# Side-chain swaps in a minibinder against a DUF2625 family protein

The starting design was a 94-residue minibinder modelled against a DUF2625 family protein from Gammaproteobacteria.

Target sequence: STSKTPSYTKSVSWQHHLGALVYGSGGLLIDNGWLRIAGSGHPRLPRDPVSWTQRPEFAGVRALPIADDVAGGIFALNGGDLGEDTGCVYYFAPDTLNWESLEVGYSEFLQWALSGDLDTFYENVRWQQWREDVIKLSATEAFTFYPFLWVQSEEAKTRKVISLTELWEMQYQMKETFTQ

Starting design: MDDREKVRVEQLFNLKGGETRVVVFELKDPEIQKRVVAKHFKVADVIDEVDDMDDIREIVDLFAEAVEEIEKTDSIDEAEAIMDEAIREIRKRA

Predicted starting complex, target first:
Amino acid sequence: STSKTPSYTKSVSWQHHLGALVYGSGGLLIDNGWLRIAGSGHPRLPRDPVSWTQRPEFAGVRALPIADDVAGGIFALNGGDLGEDTGCVYYFAPDTLNWESLEVGYSEFLQWALSGDLDTFYENVRWQQWREDVIKLSATEAFTFYPFLWVQSEEAKTRKVISLTELWEMQYQMKETFTQ
Amino acid sequence: MDDREKVRVEQLFNLKGGETRVVVFELKDPEIQKRVVAKHFKVADVIDEVDDMDDIREIVDLFAEAVEEIEKTDSIDEAEAIMDEAIREIRKRA
């Protein structure tokens, strides 16, 4: 049957909200800067959704990155290449190095980001003084963990500031190793 | 003492002439923050409709002033009224 996919309806909805946030602002820094939602660019957040799509890891991939966090996660709208539910937000989880559907569209993602329970979503990666540590970061930085988030370990984790680009490159290399 | 840490949101604005502005939401009451954030999209919709960058600066200033006033109240009704008045003033620029 010809199913009307939720992605088309959600695409119309998210285009309204994304357009307003992208063109009317330079983006959002959420929860002391833990979560960064891309806008049209700003000195405090010098990237936009197109910036990620220019990376070779996204070349030809039907997905639009829209946000990232200090733990190395990336949120992206699925255009069909991240999974079956086109138009839903997917999360690149740094502990699995895989894309996971959040089963919501862009506007529900924004509502969650702006007023939802981020502590529950991030409970396994946040540490006691994360607010003090995160507010010191620039939006082009993130934390790398040791042991790495994708490594099963009972050791207490330590953290080091790293550029977001370097963290993504490291995570992508590791993902390709696991898929070989 | 509040069991939940405040959720801090910073909205980043680009203004005419290369100027920038940051509007910070750091509200103690999660219900007030949820209600104010819901009206945030109405401000963004007005900004999308404006074609004069000088008007955008006035809109951002009105929004920032409203957020500052909202931070001084514990009343959800007062917070919504402050934001509604700001949105009315902002729409006059559209």

The binder's first strand lay along a target strand, with Arg8, Glu10 and Leu12 making backbone hydrogen bonds to the target stretch from Gly26 to Asp31. Binder Phe13, Asn14 and Thr20 met the target loop around His42, while the binder's first helix leaned against target Leu110, Leu114 and Ser115.

Every structure and outcome here was computed, and nothing was measured. Each candidate was built on the best design so far and compared with it.

## Candidate 1: E5N/L12V/F41Y

In a binder loop, Glu5 grazed target Arg131. Leu12, on the first strand, nestled among target Gly26, Gly27, Leu29, His42, Arg44 and Leu45, and Phe41, on the first helix, touched target His17 and Leu110.

The candidate ranked worse and could not be placed reliably on the target. Valine may have underfilled the leucine's site, or tyrosine's hydroxyl may have suited its surroundings poorly.

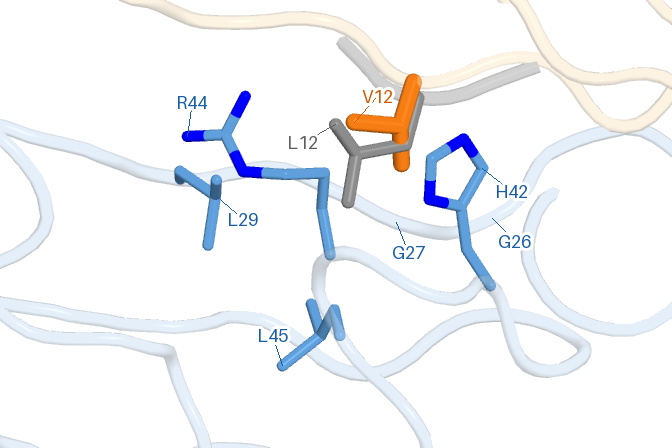
L12V beside target Gly26, Gly27, Leu29, His42, Arg44 and Leu45, with the old side chain gray, the new one orange and target residues blue. Only one of the repeated predictions is pictured each time, with dashes for its possible hydrogen bonds; the text goes by what most predictions agree on, which may be fewer bonds.

## Candidate 2: L12T/K34Y

Threonine replaced Leu12 between the target's strand and loop, and tyrosine replaced first-helix Lys34, which rested against target Ser115.

The calculation strongly disfavored the pair and gave no dependable binding geometry. A short, polar, beta-branched threonine plausibly covered less of the site than leucine, although the bulky tyrosine may also have contributed.

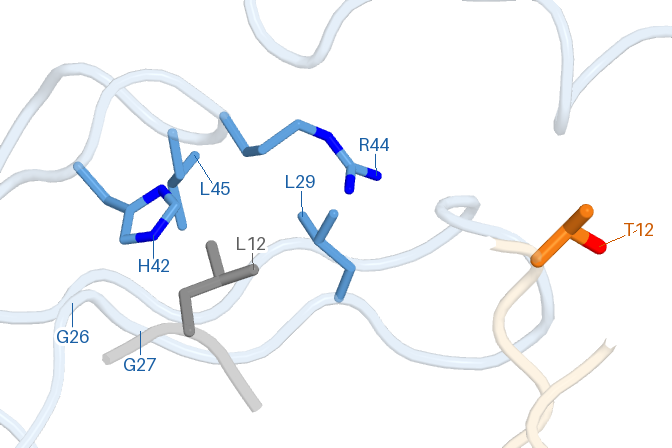
L12T laid onto the earlier design's pose, near target Gly26, Gly27, His42 and Arg44.

## Candidate 3: L12H/I47S

Here Leu12 became histidine, and Ile47, which touched target Gly24 from the far end of the first helix, became serine.

These swaps were predicted to be highly deleterious. The complex was too uncertain to read contacts from, and since both swaps made a hydrophobic position more polar, neither could be singled out.

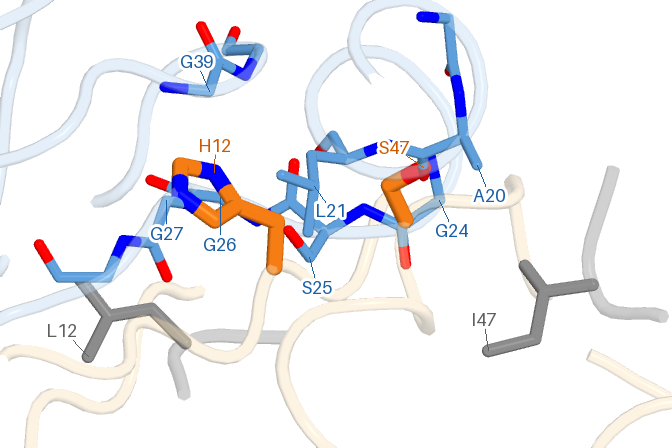
L12H/I47S laid onto the earlier design's pose, with target residues including Ala20, Gly24, Gly26 and Gly27.

## Candidate 4: E10Q/V37L

On the first strand, Glu10 lay against target Leu29 and formed a salt bridge with target Arg44. On the first helix, Val37 touched target Leu114.

Swapping both was expected to hurt badly, and no trustworthy pose emerged. Glutamine lacks the charge for a salt bridge, and leucine may have crowded a space that suited valine.

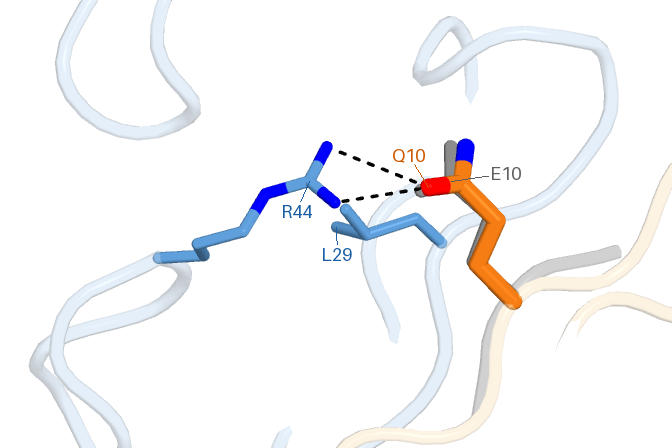
E10Q beside target Leu29 and Arg44.

## Candidate 5: E10D/L12A/F41I

This candidate shortened Glu10, the partner of target Arg44, trimmed nearby Leu12 to alanine, and removed the Phe41 ring that met target His17 and Leu110.

It ranked far worse, with its placement unresolved. All three side chains became smaller, so lost reach and hydrophobic contact were a reasonable guess at the cause.

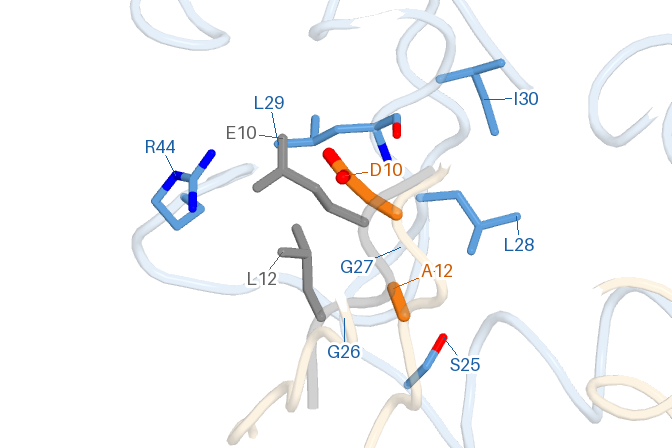
E10D/L12A laid onto the earlier design's pose, beside target Ser25 through Ile30 and Arg44.

## Candidate 6: V9W/R21N

Val9 on the first strand sat against target Ile30 and Leu114, while Arg21 on the second strand only brushed target His42.

The pair was heavily disfavored, leaving no credible model of the complex. Tryptophan was probably too large for the gap between the target's strand and helix, though its effect was not separated from that of R21N.

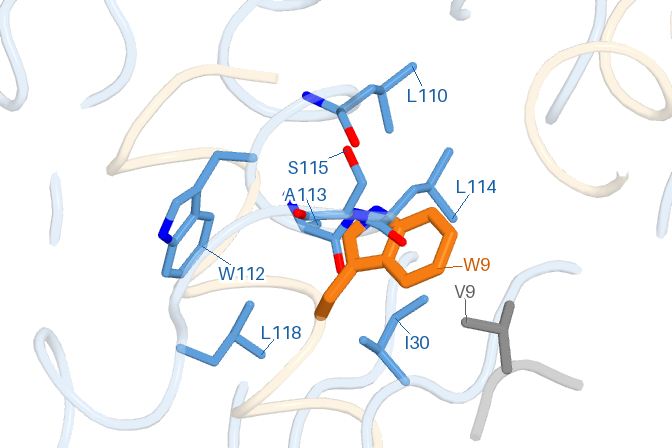
V9W laid onto the earlier design's pose, among target residues including Ile30, Leu110 and Leu114.

## Candidate 7: R8T/I47L

Binder Arg8 paired with target Asp31 through its backbone, and binder Ile47 contacted target Gly24.

The prediction was strongly deleterious, so the starting design remained the best so far. No reliable pose was found, and the earlier contacts offered little explanation, since threonine can make the same backbone bond and leucine is still hydrophobic.

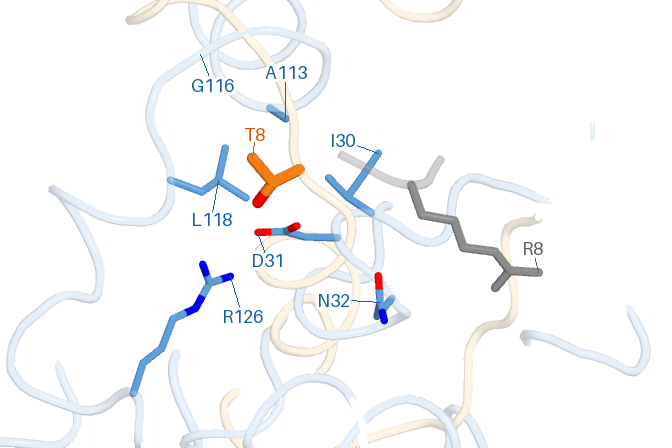
R8T laid onto the earlier design's pose, with target residues including Ile30, Asp31 and Asn32.

## Candidate 8: V9I/Q33R/D54E

Val9, next to target Ile30 and Leu114, grew by one carbon. First-helix Gln33, which skimmed target Leu114, became arginine, and second-helix Asp54, with no lasting target contact, became glutamate.

This candidate ranked better, and all three swaps were carried forward. Ile9 kept the contact with target Ile30, and Arg33 hydrogen-bonded to the backbone of target Leu114 and Ser115. Binder Arg8 also gained a backbone bond to target Asn32 and contact with target Ile135. Arginine's long reach to carbonyls at the end of a target helix may have helped, but it was not tested alone.

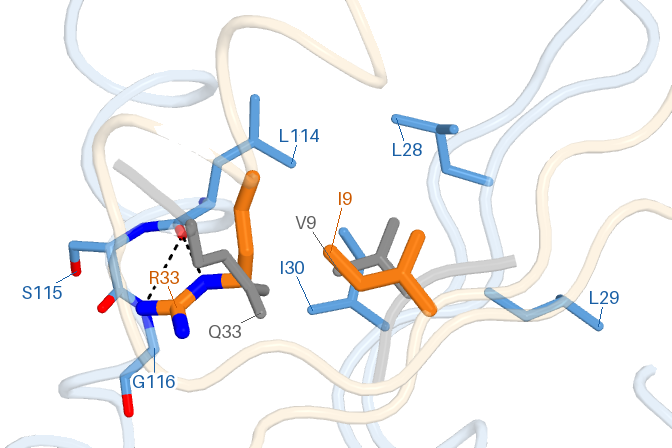
V9I/Q33R with target residues including Ile30, Leu114 and Ser115.

## Candidate 9: K34A/A81E

Lys34, now lying against target Gln111 and Leu114, was cut back to alanine. Ala81, on the third helix and without a persistent target contact, became glutamate.

The calculation strongly favored the pair, making this the best design so far. Ala34 only grazed target Leu114 and Ser115, and Glu81 found no regular partner. Binder Phe41 gained contacts with target Val22 and Leu28, and the backbone of binder Pro30 bonded to target Ser115. Meanwhile, binder Leu12, Asn14 and Arg33 lost their respective links to target Leu29, Ser40 and Ser115. The helix may have settled differently, but these mixed changes did not explain so large a gain.

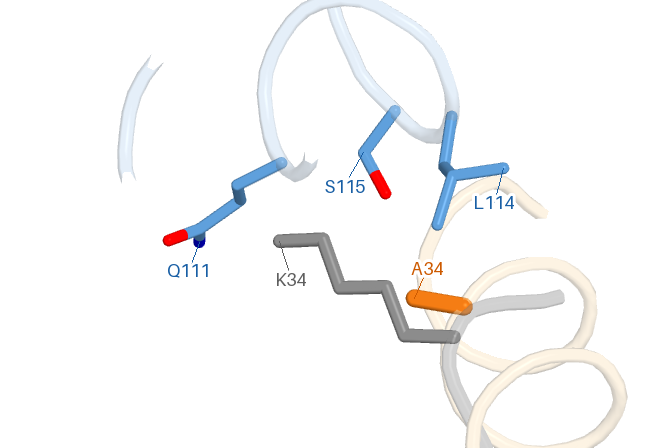
K34A beside target Gln111, Leu114 and Ser115.

## Candidate 10: E5K/A34K

Glu5, at the fringe of target Arg131, had its charge reversed. Ala34, in light contact with target Leu114 and Ser115, returned to lysine.

The combination was predicted to be beneficial and was kept. Lys34 lay along target Gln111, Leu114 and Ser115, and binder Asn14 regained its bond to target Ser40. Binder Pro30 lost its hydrogen bond, and binder His40 eased away from target Ser25. Lys5 sat near the like-charged target Arg131, which offered no explanation for the gain. Lysine at position 34 was evidently compatible with a better rank, so its removal could not safely be credited for the previous result.

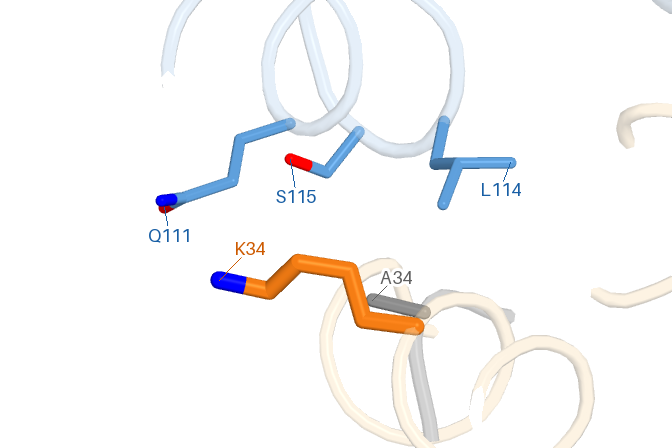
A34K beside target Gln111, Leu114 and Ser115.

## Candidate 11: L12H/K34N

Histidine replaced Leu12, which touched target Gly26, Gly27, His42, Arg44 and Leu45. Asparagine replaced Lys34 along target Gln111, Leu114 and Ser115.

The swaps were predicted to be neutral and were not adopted. His12 preserved the backbone pairing, added a hydrogen bond to the backbone of target Gly26, and traded contact with target Leu45 for Leu29. Asn34 made only glancing contacts, while binder His40 returned to target Ser25. Histidine thus seemed tolerable here, suggesting that candidate 3 had suffered from I47S or from its different background.

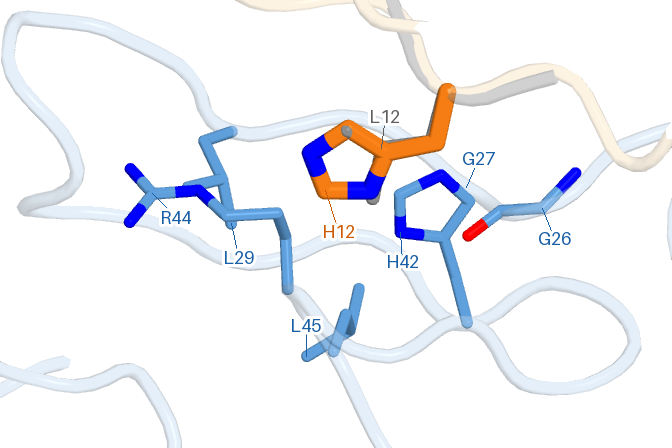
L12H among target Gly26, Gly27, Leu29, His42, Arg44 and Leu45.

## Candidate 12: R33N/H40Y

Both swaps fell on the first helix, where Arg33 bonded to the backbone of target Leu114 and His40 lightly touched target Ser25, Gly27 and Leu28.

The result ranked far worse. Asn33 bonded to the backbone of target Ser115 instead, and Tyr40 made only marginal contacts. The first strand gained some packing, but binder Arg21 lost a hydrogen bond to target His42, and binder Pro30 and Lys34 lost contact with target Ser115 and Gln111, respectively. Either swap might have disturbed the seating of the helix.

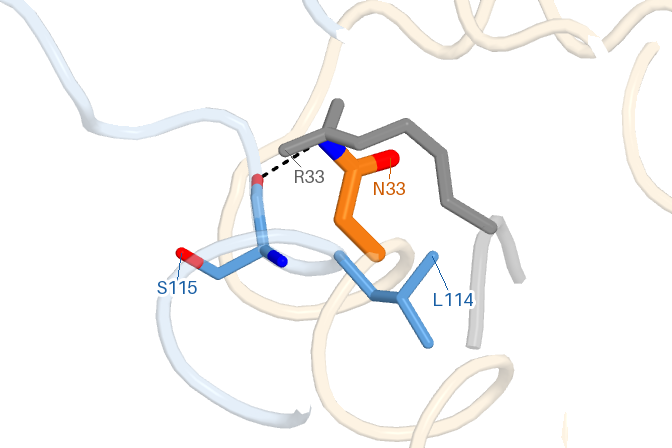
R33N beside target Leu114 and Ser115.

## Candidate 13: V37E/F41Y

By now Val37 rested on target Leu28 and Leu114, and Phe41 was surrounded by target Leu21, Val22, Ser25, Leu28 and Leu110.

Making both more polar was expected to hurt severely. The binder shifted, leaving Glu37 just within reach of target Leu114 and Ser115, and Tyr41 against target Gln111. The cost of burying a carboxylate or a hydroxyl probably drove the helix off this hydrophobic patch.

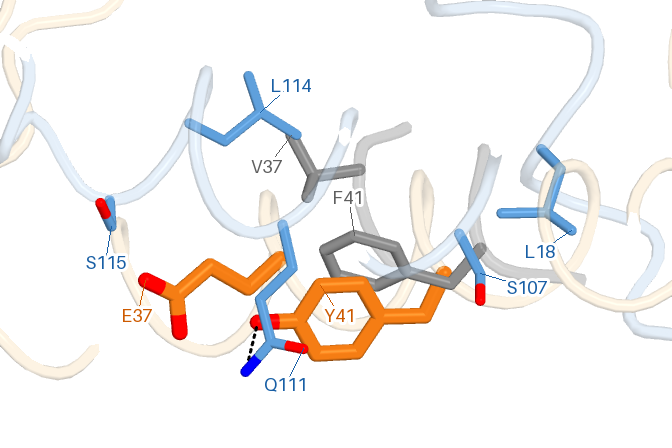
V37E/F41Y with the old binder laid onto the new pose, near target Leu18, Ser107, Gln111, Leu114 and Ser115.

## Candidate 14: F13P/P30Y

First-strand Phe13 hydrogen-bonded through its backbone to target His42, and Pro30, at the start of the first helix, touched target Ser115.

This pair was sharply disfavored, and its position on the target was uncertain. Proline lacks an amide hydrogen and restricts the backbone, so it may have disrupted the strand, while losing Pro30 could have altered the start of the helix.

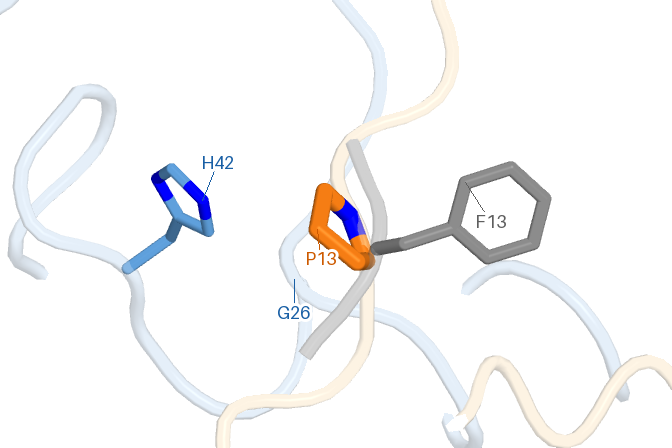
F13P near target Gly26 and His42.

## Candidate 15: P30E/V37M

Glutamate replaced Pro30 beside target Ser115, and methionine replaced Val37 over target Leu28 and Leu114.

The calculation ranked the candidate far worse. Both new residues kept the same partners, and binder His40 gained contact with target Ser25, so the contacts did not account for the drop. Compact, less flexible side chains may simply have fitted better.

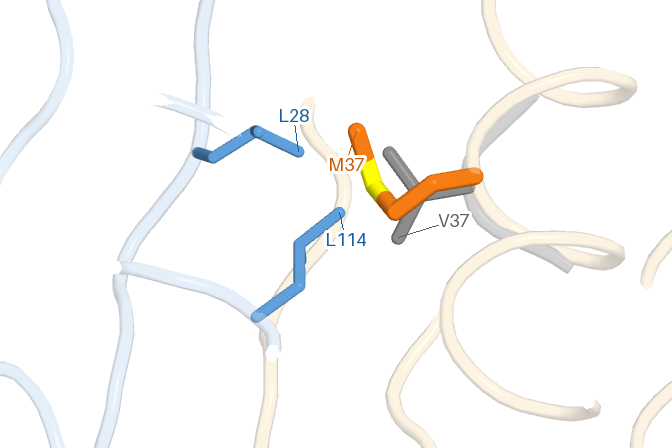
V37M against target Leu28 and Leu114.

## Candidate 16: I9V/T20S

Each swap removed one carbon, from Ile9 against target Ile30 and from second-strand Thr20 against target His42 and Pro43.

The predicted effect was neutral, and the best design so far was retained. Both smaller residues held the same contacts, which suggested that V9I had not been the main source of the gain in candidate 8.

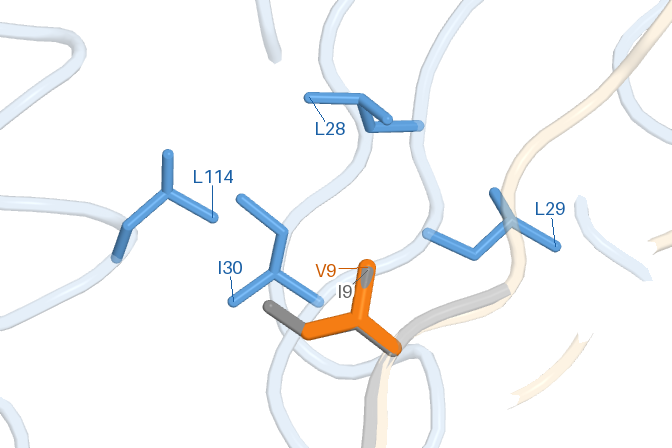
I9V beside target Leu28, Leu29, Ile30 and Leu114.

## The resulting design and what the predictions favor

Candidate 10 was the best overall. It differed from the start by E5K/V9I/Q33R/D54E/A81E, ranked far better than that design, and had a confidently predicted interface.

Final design: MDDRKKVRIEQLFNLKGGETRVVVFELKDPEIRKRVVAKHFKVADVIDEVDDMEDIREIVDLFAEAVEEIEKTDSIDEAEEIMDEAIREIRKRA

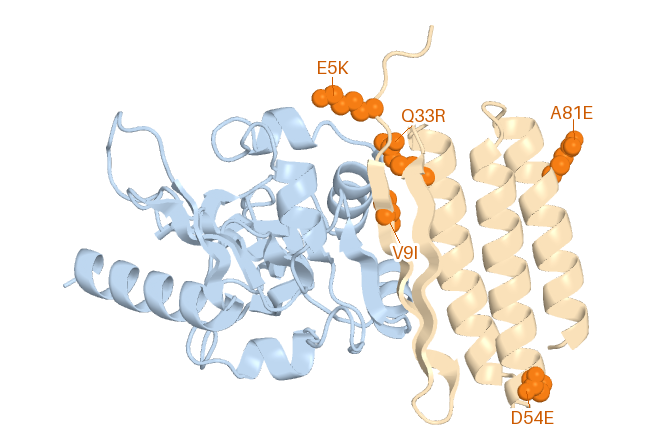
The whole final complex, with the target pale blue, the binder pale orange and side chains that differ from the start as orange spheres.

The predictions favor a binder strand whose positions 8, 10 and 12 pair with the target backbone between Gly26 and Asn32. Along it, they favor valine or isoleucine at 9 against target Ile30, glutamate at 10 for target Arg44, and leucine at 12, where histidine also appeared acceptable in a later background. Binder Asn14, threonine or serine at 20, and the backbone at 13 and 21 hold the target loop from Ser40 to Pro43.

On the binder's first helix, they favor compact Val37 and nonpolar Phe41 over the patch around target Leu28, Leu110 and Leu114, with Pro30 and Arg33 at the end of the target helix. Position 34 appeared more tolerant, accepting lysine, alanine or asparagine. The contacts did not reveal what Lys5, Glu54 or Glu81 contributed.

Disfavored candidates carried a bulky ring at 9, a shortened or uncharged residue at 10, small side chains at 12, proline at 13, larger or charged residues at 37, or replacements of Arg8, Pro30, Arg33, Phe41 or Ile47. These swaps always came with others, so each is a predicted risk whose individual cost remains unknown.